Engineer: What surface does this minibinder cover on its target, a DUF779 domain-containing protein? Here are the sequences.

Target: MPHETAAEEARVGGAPPARAPEAVAAPSRVDVTPEAAAFLVVLTAQHGPLMFHQSGGCCDGSSPMCYPVGFFRVGAVDVHLGDLHVDGIDPIEVYMSRSQFEYWKWTHLTIDVVPGRGAGFSVESPEGKRFLIRSRLLVDDELEAFGLAAPTGA

Starting binder: SRRELYERQYRQGEEYFRRMMRSYREARRRAEEEGDEDWLEYIRDTEADFRRDYEQQQRELRELIRQH

Structure prediction before any mutation:
């Protein structure tokens, strides 16, 4: 009888508990395109672990700075947005100034790369490429997970 | 210690500077071979900005190291 249907699991007695319940993975505020990820592998081989910092620019298409870890001093005026997970290298921490975070906190940021002229002391600047932010609004499930969604009442 | 942290940052800055100067030299050489004058101007200006910011940071770290 307990072998009846998996599709009706809610109607038939519960499955044995998993060894431990898995925590629901928190959504991320940041992501990276495949093109930027491949470029970051190259830059990591040249410079060691990397990080990103966005201190200015209010709009989609702004260029974050990319530094070797230990070069840029992250301080109390900065917010850790999340980590980029790129196969083959350590996670890349993404920071934003506190003032920018108040502006961007309802958005999801994807780091992309295009041909172009980057900003001054970012690691990619001699390479003829430019990092940029692609942004979208967080969806309702993401807003809820970050404590930003307000449920609509009846 | 704080002194050890600042000394590590100073050394990391030196290594980063050396790697970036090598990258700018290579980018310049390639741009010269291709006759890309706009890119040469970009590389020259960007390298100068990088050097200025680097020198300022290293000066501040030396002062912090001296104080601790």
């Amino acid at each position: 009888m307990p072998h009846e249907t998996a599709a009706e699991e809610a109607r038939v007695g519960g499955a044995p508990p998993a060894r431990a319940p898995e925590a629901v993975a928190a959504p991320s505020r940041v992501d990276v395109t495949p093109e930027a990820a491949a470029f970051l592998v190259v830059l990591t081989a040249q410079h060691g672990p990397l990080m990103f910092h966005q201190s200015g620019g209010c709009c989609d298409g702004s260029s974050p700075m990319c530094y070797p870890v230990g070069f840029f001093r992250v301080g109390a005026v900065d917010v850790h947005l999340g980590d980029l997970h790129v196969d083959g290298i350590d996670p890349i921490e993404v920071y934003m100034s506190r003032s920018q975070f108040e502006y961007w906190k309802w958005t999801h940021l994807t780091i992309d790369v295009v041909p172009g002229r980057g900003a001054g002391f970012s690691v990619e600047s001699p390479e003829g490429k430019r990092f940029l932010i692609r942004s979208r609004l967080l969806v309702d499930d993401e807003l809820e997970a970050f404590g930003l969604a307000a449920p609509t009442g009846a | 210690s704080r002194r050890e942290l600042y000394e590590r940052q100073y050394r990391q800055g030196e290594e980063y500077f050396r790697r970036m100067m090598r990258s700018y030299r290579e980018a310049r050489r390639r741009a010269e071979e291709e006759g890309d004058e706009d890119w040469l101007e970009y590389i020259r200006d960007t390298e100068a900005d990088f050097r200025r910011d680097y020198e300022q940071q290293q000066r501040e770290l030396r002062e912090l190291i001296r104080q601790h």

Analyst: It mostly covers loops. One runs from the target's Arg117 to Gly128 and presents the nonpolar Phe121, Val123 and Pro126, while another carries Phe71. The target's His47, in a helix, and Pro68, in a strand, also belong to the patch. The 68-residue binder lays two helices across it. All structures here are computed, and each change in binding reflects how a prediction model rates that variant's interface, with nothing measured.

Engineer: The starting design is the current lead, then. How does the first round go, with F50L in the binder's second helix?

Analyst: It ranks worse. The binder's Phe50 rests against the target's Phe121, and with leucine there is no reliable predicted pose. Leucine is still hydrophobic, so the loss may come from giving up a broad, flat ring against another ring.

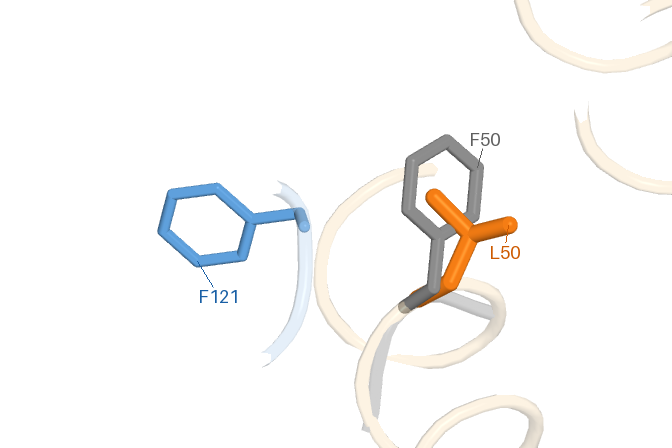
F50L beside target Phe121, with the variant laid onto the earlier pose, the old side chain gray, the new one orange and the target blue. Only one of the repeated predictions is pictured each time, with dashes for its possible hydrogen bonds; some don't hold up in repeat predictions, and the text doesn't count them.

Engineer: What about M20I, in the first helix?

Analyst: That mutation also ranks worse. The binder's Met20 touches the target's His47, Val123 and Pro126, whereas the isoleucine variant cannot be placed with confidence. A flexible, unbranched methionine probably fits among them better than a side chain that branches near the backbone.

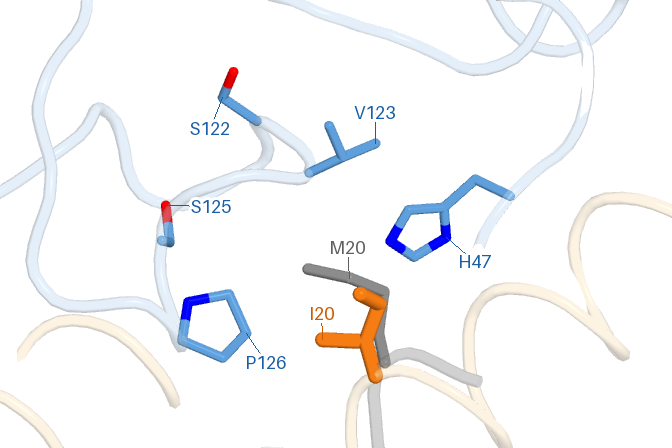
M20I with target His47, Val123 and Pro126.

Engineer: And W39E, in the second helix?

Analyst: Glutamate ranks worse. The binder's Trp39 lies against the target's Arg117 and Gly128, and without it the pose is uncertain. A glutamate could in principle pair with arginine, but the result suggests that the wide face of tryptophan is more useful here than an opposite charge.

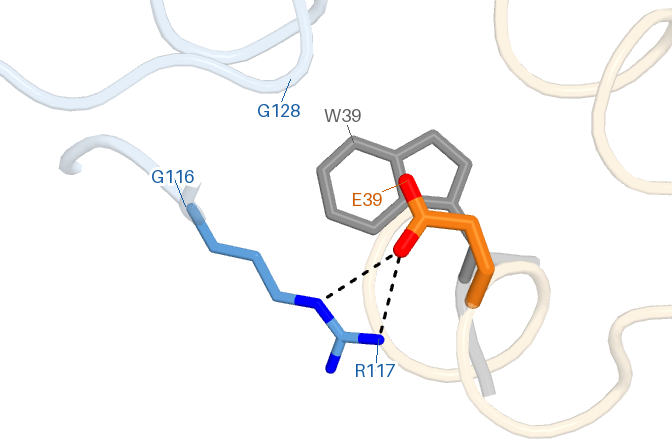
W39E with target Gly116, Arg117 and Gly128.

Engineer: How does F50Y fare?

Analyst: It ranks worse than the current lead. The ring that meets the target's Phe121 is retained, yet no dependable pose emerges. The added hydroxyl may crowd the site or be costly to bury. Taken with leucine, this points to a preference for a plain aromatic ring.

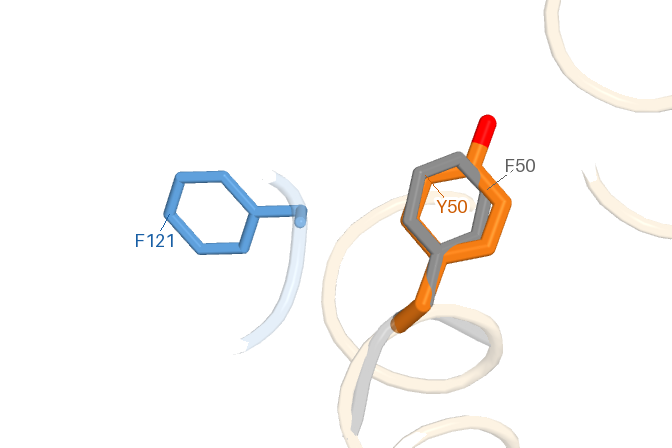
F50Y beside target Phe121, with the variant laid onto the earlier pose.

Engineer: What does A27S do in the first helix?

Analyst: The ranking stays about the same. The binder's Ala27 only grazes the target's Pro126, while serine makes a hydrogen bond to that proline's backbone. Elsewhere, the binder's Gln57 loses its hydrogen bond to the backbone of target Phe71. The two changes may offset each other, and the current lead keeps alanine.

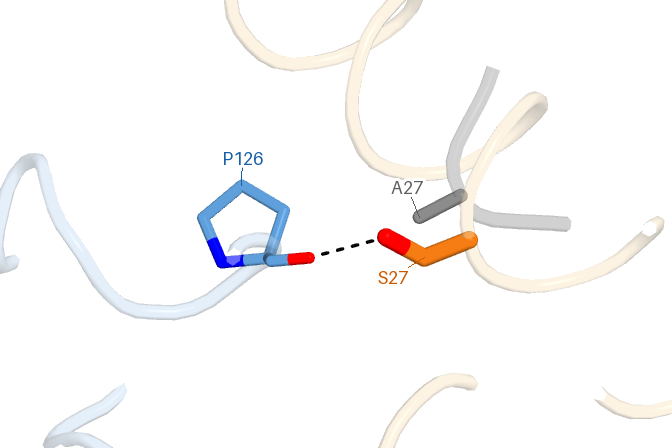
A27S next to target Pro126.

Engineer: What happens with Q57D, in the second helix?

Analyst: This variant ranks worse. The binder's Gln57 leans on the target's Phe71 and hydrogen bonds to its backbone, but aspartate leaves the placement in doubt. Being shorter and charged, with no amide to donate a hydrogen bond, it is probably a poor substitute.

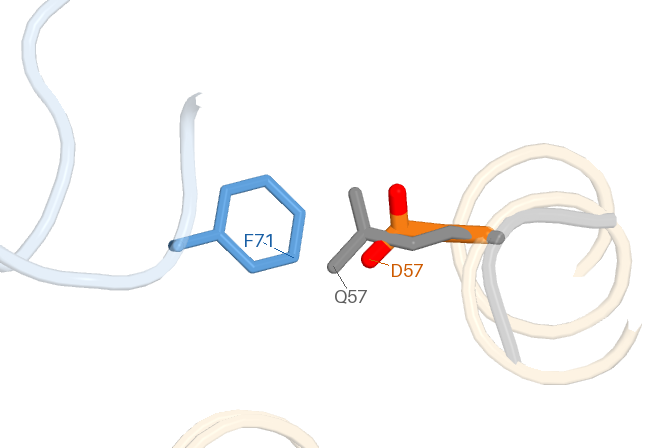
Q57D near target Phe71, with the variant laid onto the earlier pose.

Engineer: And R19S, in the first helix?

Analyst: Serine ranks better, and this variant becomes the current lead. Like the arginine, it touches the target's His47 and hydrogen bonds to it. Some contacts disappear elsewhere: binder Tyr16 with target His47, binder Thr46 with target Gly120, and the hydrogen bond from binder Gln57 to the backbone of target Phe71. The contacts therefore don't explain the gain, though a short side chain may cost less to hold still than a long, flexible one.

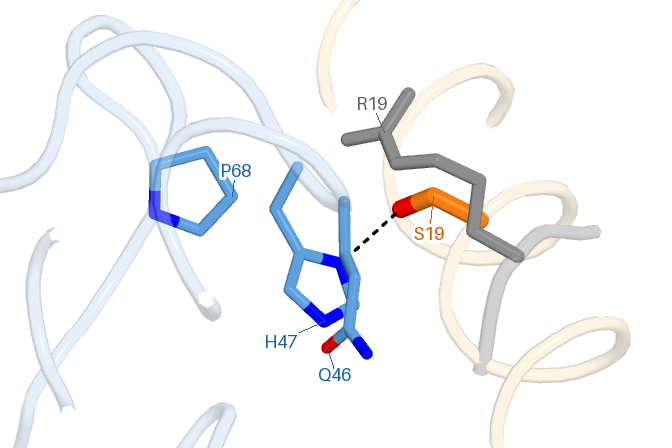
R19S with target Gln46, His47 and Pro68.

Engineer: With Ser19 carried forward, how does Y16W do in the same helix?

Analyst: It ranks far worse. In the current lead, Tyr16 nestles among the target's Pro68, Phe71 and Val123 and hydrogen bonds to the target backbone at Phe121 and Val123. Tryptophan yields no trustworthy pose. It is bulkier and lacks the hydroxyl, so it likely spoils both the fit and the bonding.

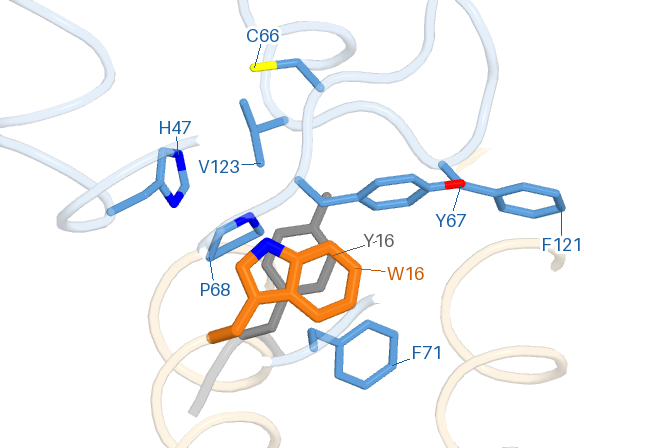
Y16W among target Pro68, Phe71, Phe121 and Val123.

Engineer: What about S23N, farther along that helix?

Analyst: That ranks far worse too. The binder's Ser23 sits against the target's Pro126, and with asparagine the prediction does not settle on an arrangement. Both residues are polar, so the extra size is a plausible cause.

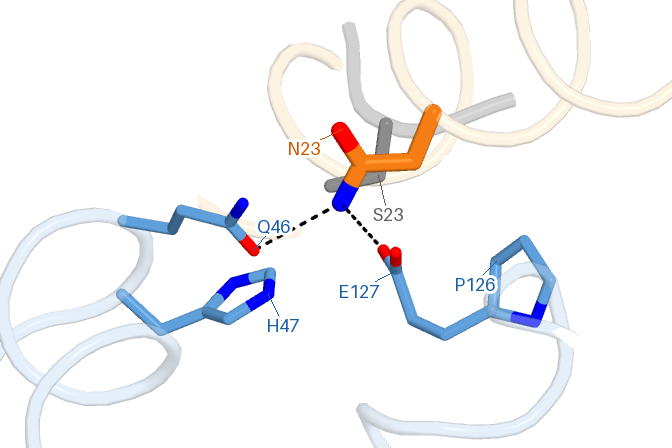
S23N with target Gln46, His47, Pro126 and Glu127.

Engineer: How does the round with A27L turn out?

Analyst: Leucine ranks far worse. In the current lead, Ala27 now rests on the target's Pro126, while the leucine variant has no convincing pose. Since serine is tolerated in the starting design, this position seems to have room for a small side chain and little more.

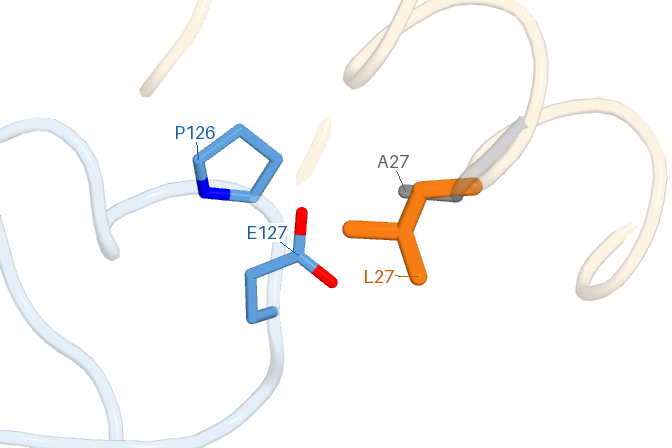
A27L near target Pro126 and Glu127, with the variant laid onto the earlier pose.

Engineer: And S23Q?

Analyst: Against the current lead, it ranks far worse. Serine's contact with the target's Pro126 gives way to an uncertain placement. Glutamine is longer and more flexible than asparagine, but that apparently does not help its amide find room.

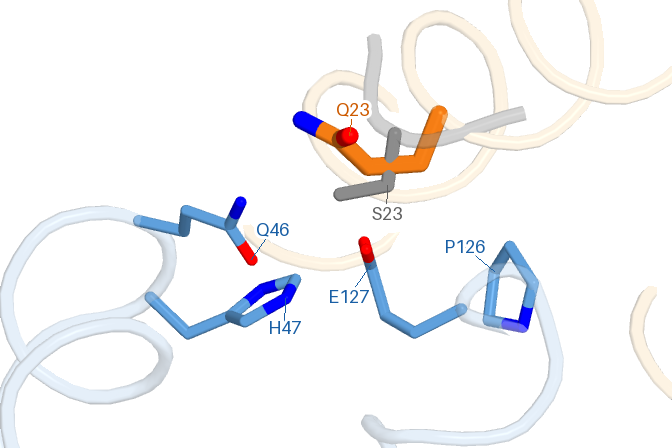
S23Q with target Gln46, His47, Pro126 and Glu127.

Engineer: What does L5Y do, near the start of the first helix?

Analyst: The mutation ranks worse. Leucine and tyrosine alike only brush the target's Arg73, so the larger ring adds no substantial contact. Nothing in the contacts accounts for the drop.

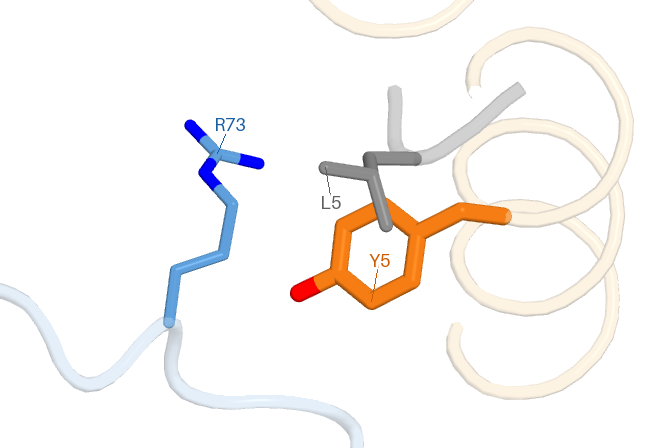
L5Y near target Arg73.

Engineer: How about S23Y?

Analyst: Tyrosine ranks far worse. A ring can stack on proline, but where serine meets the target's Pro126, this variant gives no reliable complex. Asparagine, glutamine and tyrosine are all larger than serine, which suggests that the helix passes too close to the target here to accept bulk.

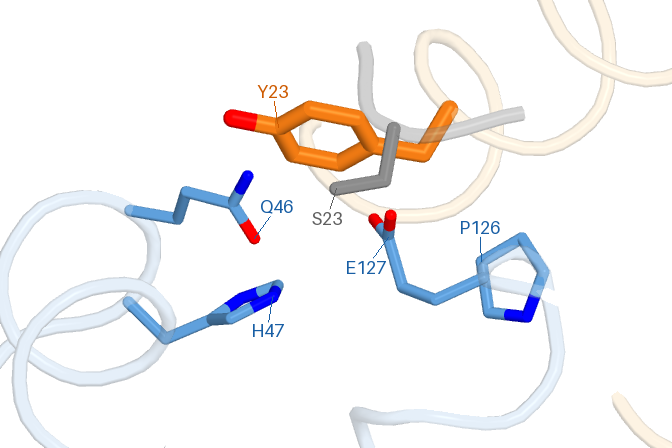
S23Y with target Gln46, His47, Pro126 and Glu127.

Engineer: What comes of E26R, in the first helix?

Analyst: It ranks better and joins R19S in the current lead. The binder's Glu26 has no consistent contact, and arginine just reaches the target's Gln46. Elsewhere, the binder's Gln12 comes to rest on target Phe71. Reversing the charge may suit the nearby target Glu127, but no salt bridge is predicted, so that explanation is tentative.

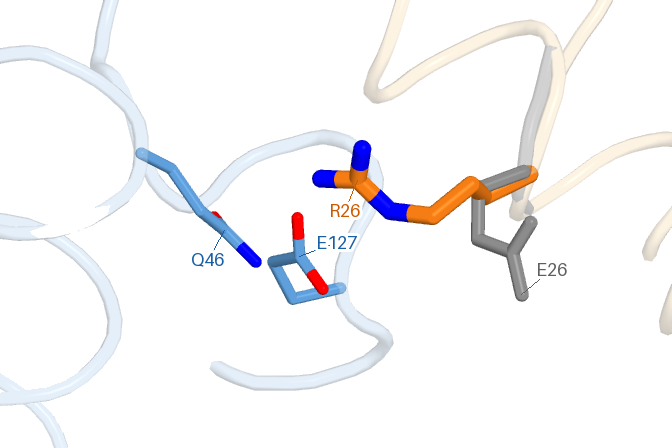
E26R with target Gln46 and Glu127.

Engineer: And Y16Q on that background?

Analyst: It ranks far worse. Tyrosine's packing against the target's Pro68, Phe71 and Val123, along with its hydrogen bonds to the target backbone, is replaced by a pose too uncertain to read. Glutamine offers hydrogen bonding without a ring, and tryptophan a ring system without the hydroxyl, so the site appears to need tyrosine's combination.

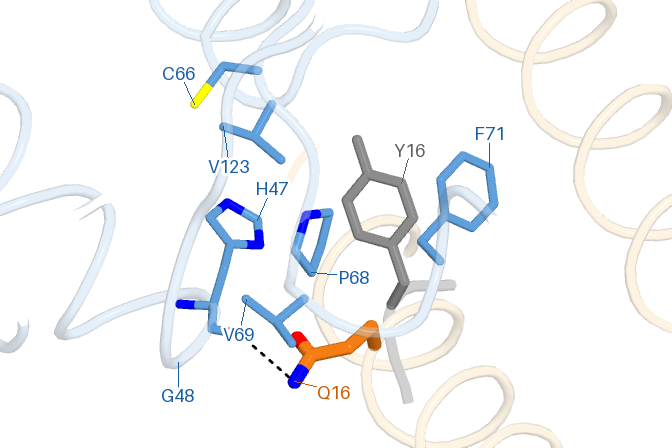
Y16Q among target His47, Pro68, Phe71 and Val123.

Engineer: How does D53L fare, in the second helix?

Analyst: Leucine ranks better and is carried into the current lead. Both side chains touch the target's Phe121, but leucine offers that ring a hydrophobic surface in place of a carboxylate, which is probably costly to shield from water. The binder's Tyr16 also gains packing against the same ring.

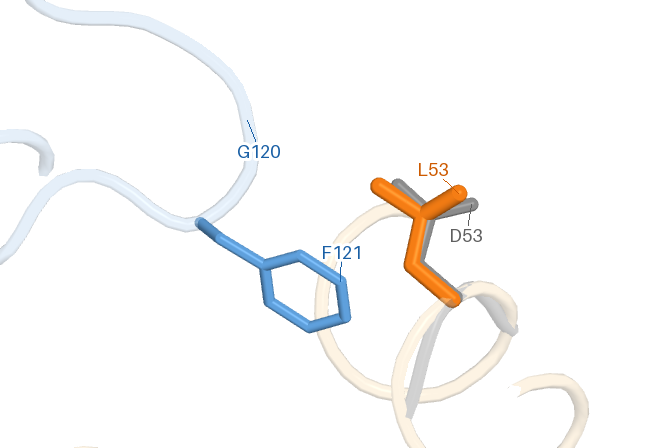
D53L with target Gly120 and Phe121, with the old binder laid onto the new pose.

Engineer: Which design is best overall?

Analyst: The one carrying R19S, E26R and D53L. It ranks far better than the start, and its predicted interface is confident.

Its sequence is: SRRELYERQYRQGEEYFRSMMRSYRRARRRAEEEGDEDWLEYIRDTEADFRRLYEQQQRELRELIRQH

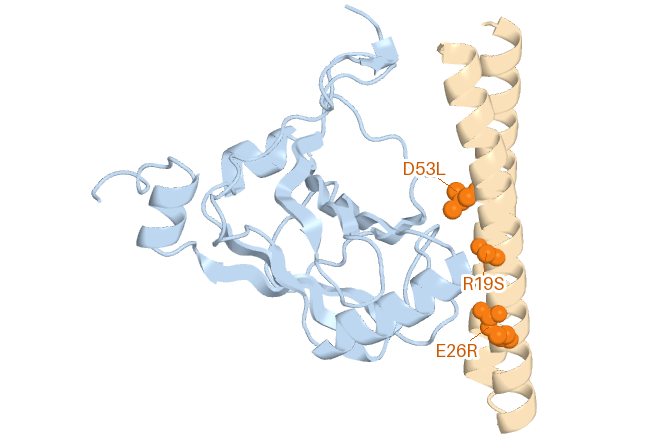
The whole final complex, with the target pale blue, the binder pale orange and the side chains from R19S, E26R and D53L as orange spheres.

Engineer: So what does this target want from a binder?

Analyst: The predictions favor close packing on its loops, supported by hydrogen bonds to their backbone. On the binder's first helix, that means Tyr16 for both ring and hydroxyl, and an unbranched Met20 among the target's His47, Val123 and Pro126. Serine is preferred to arginine at binder position 19, and arginine to glutamate at 26. Positions 23 and 27 do best kept small against target Pro126.

On the second helix, they favor Trp39 against target Arg117, the nonpolar Phe50 and Leu53 against target Phe121, and Gln57 beside target Phe71. The binder's Tyr24 and Tyr42 also pack and hydrogen bond along the target loop, though no round tests them. The predictions argue against adding bulk near the target's Pro126, putting a charge at binder position 53 or a hydroxyl at 50, and assuming that one aromatic side chain can stand in for another.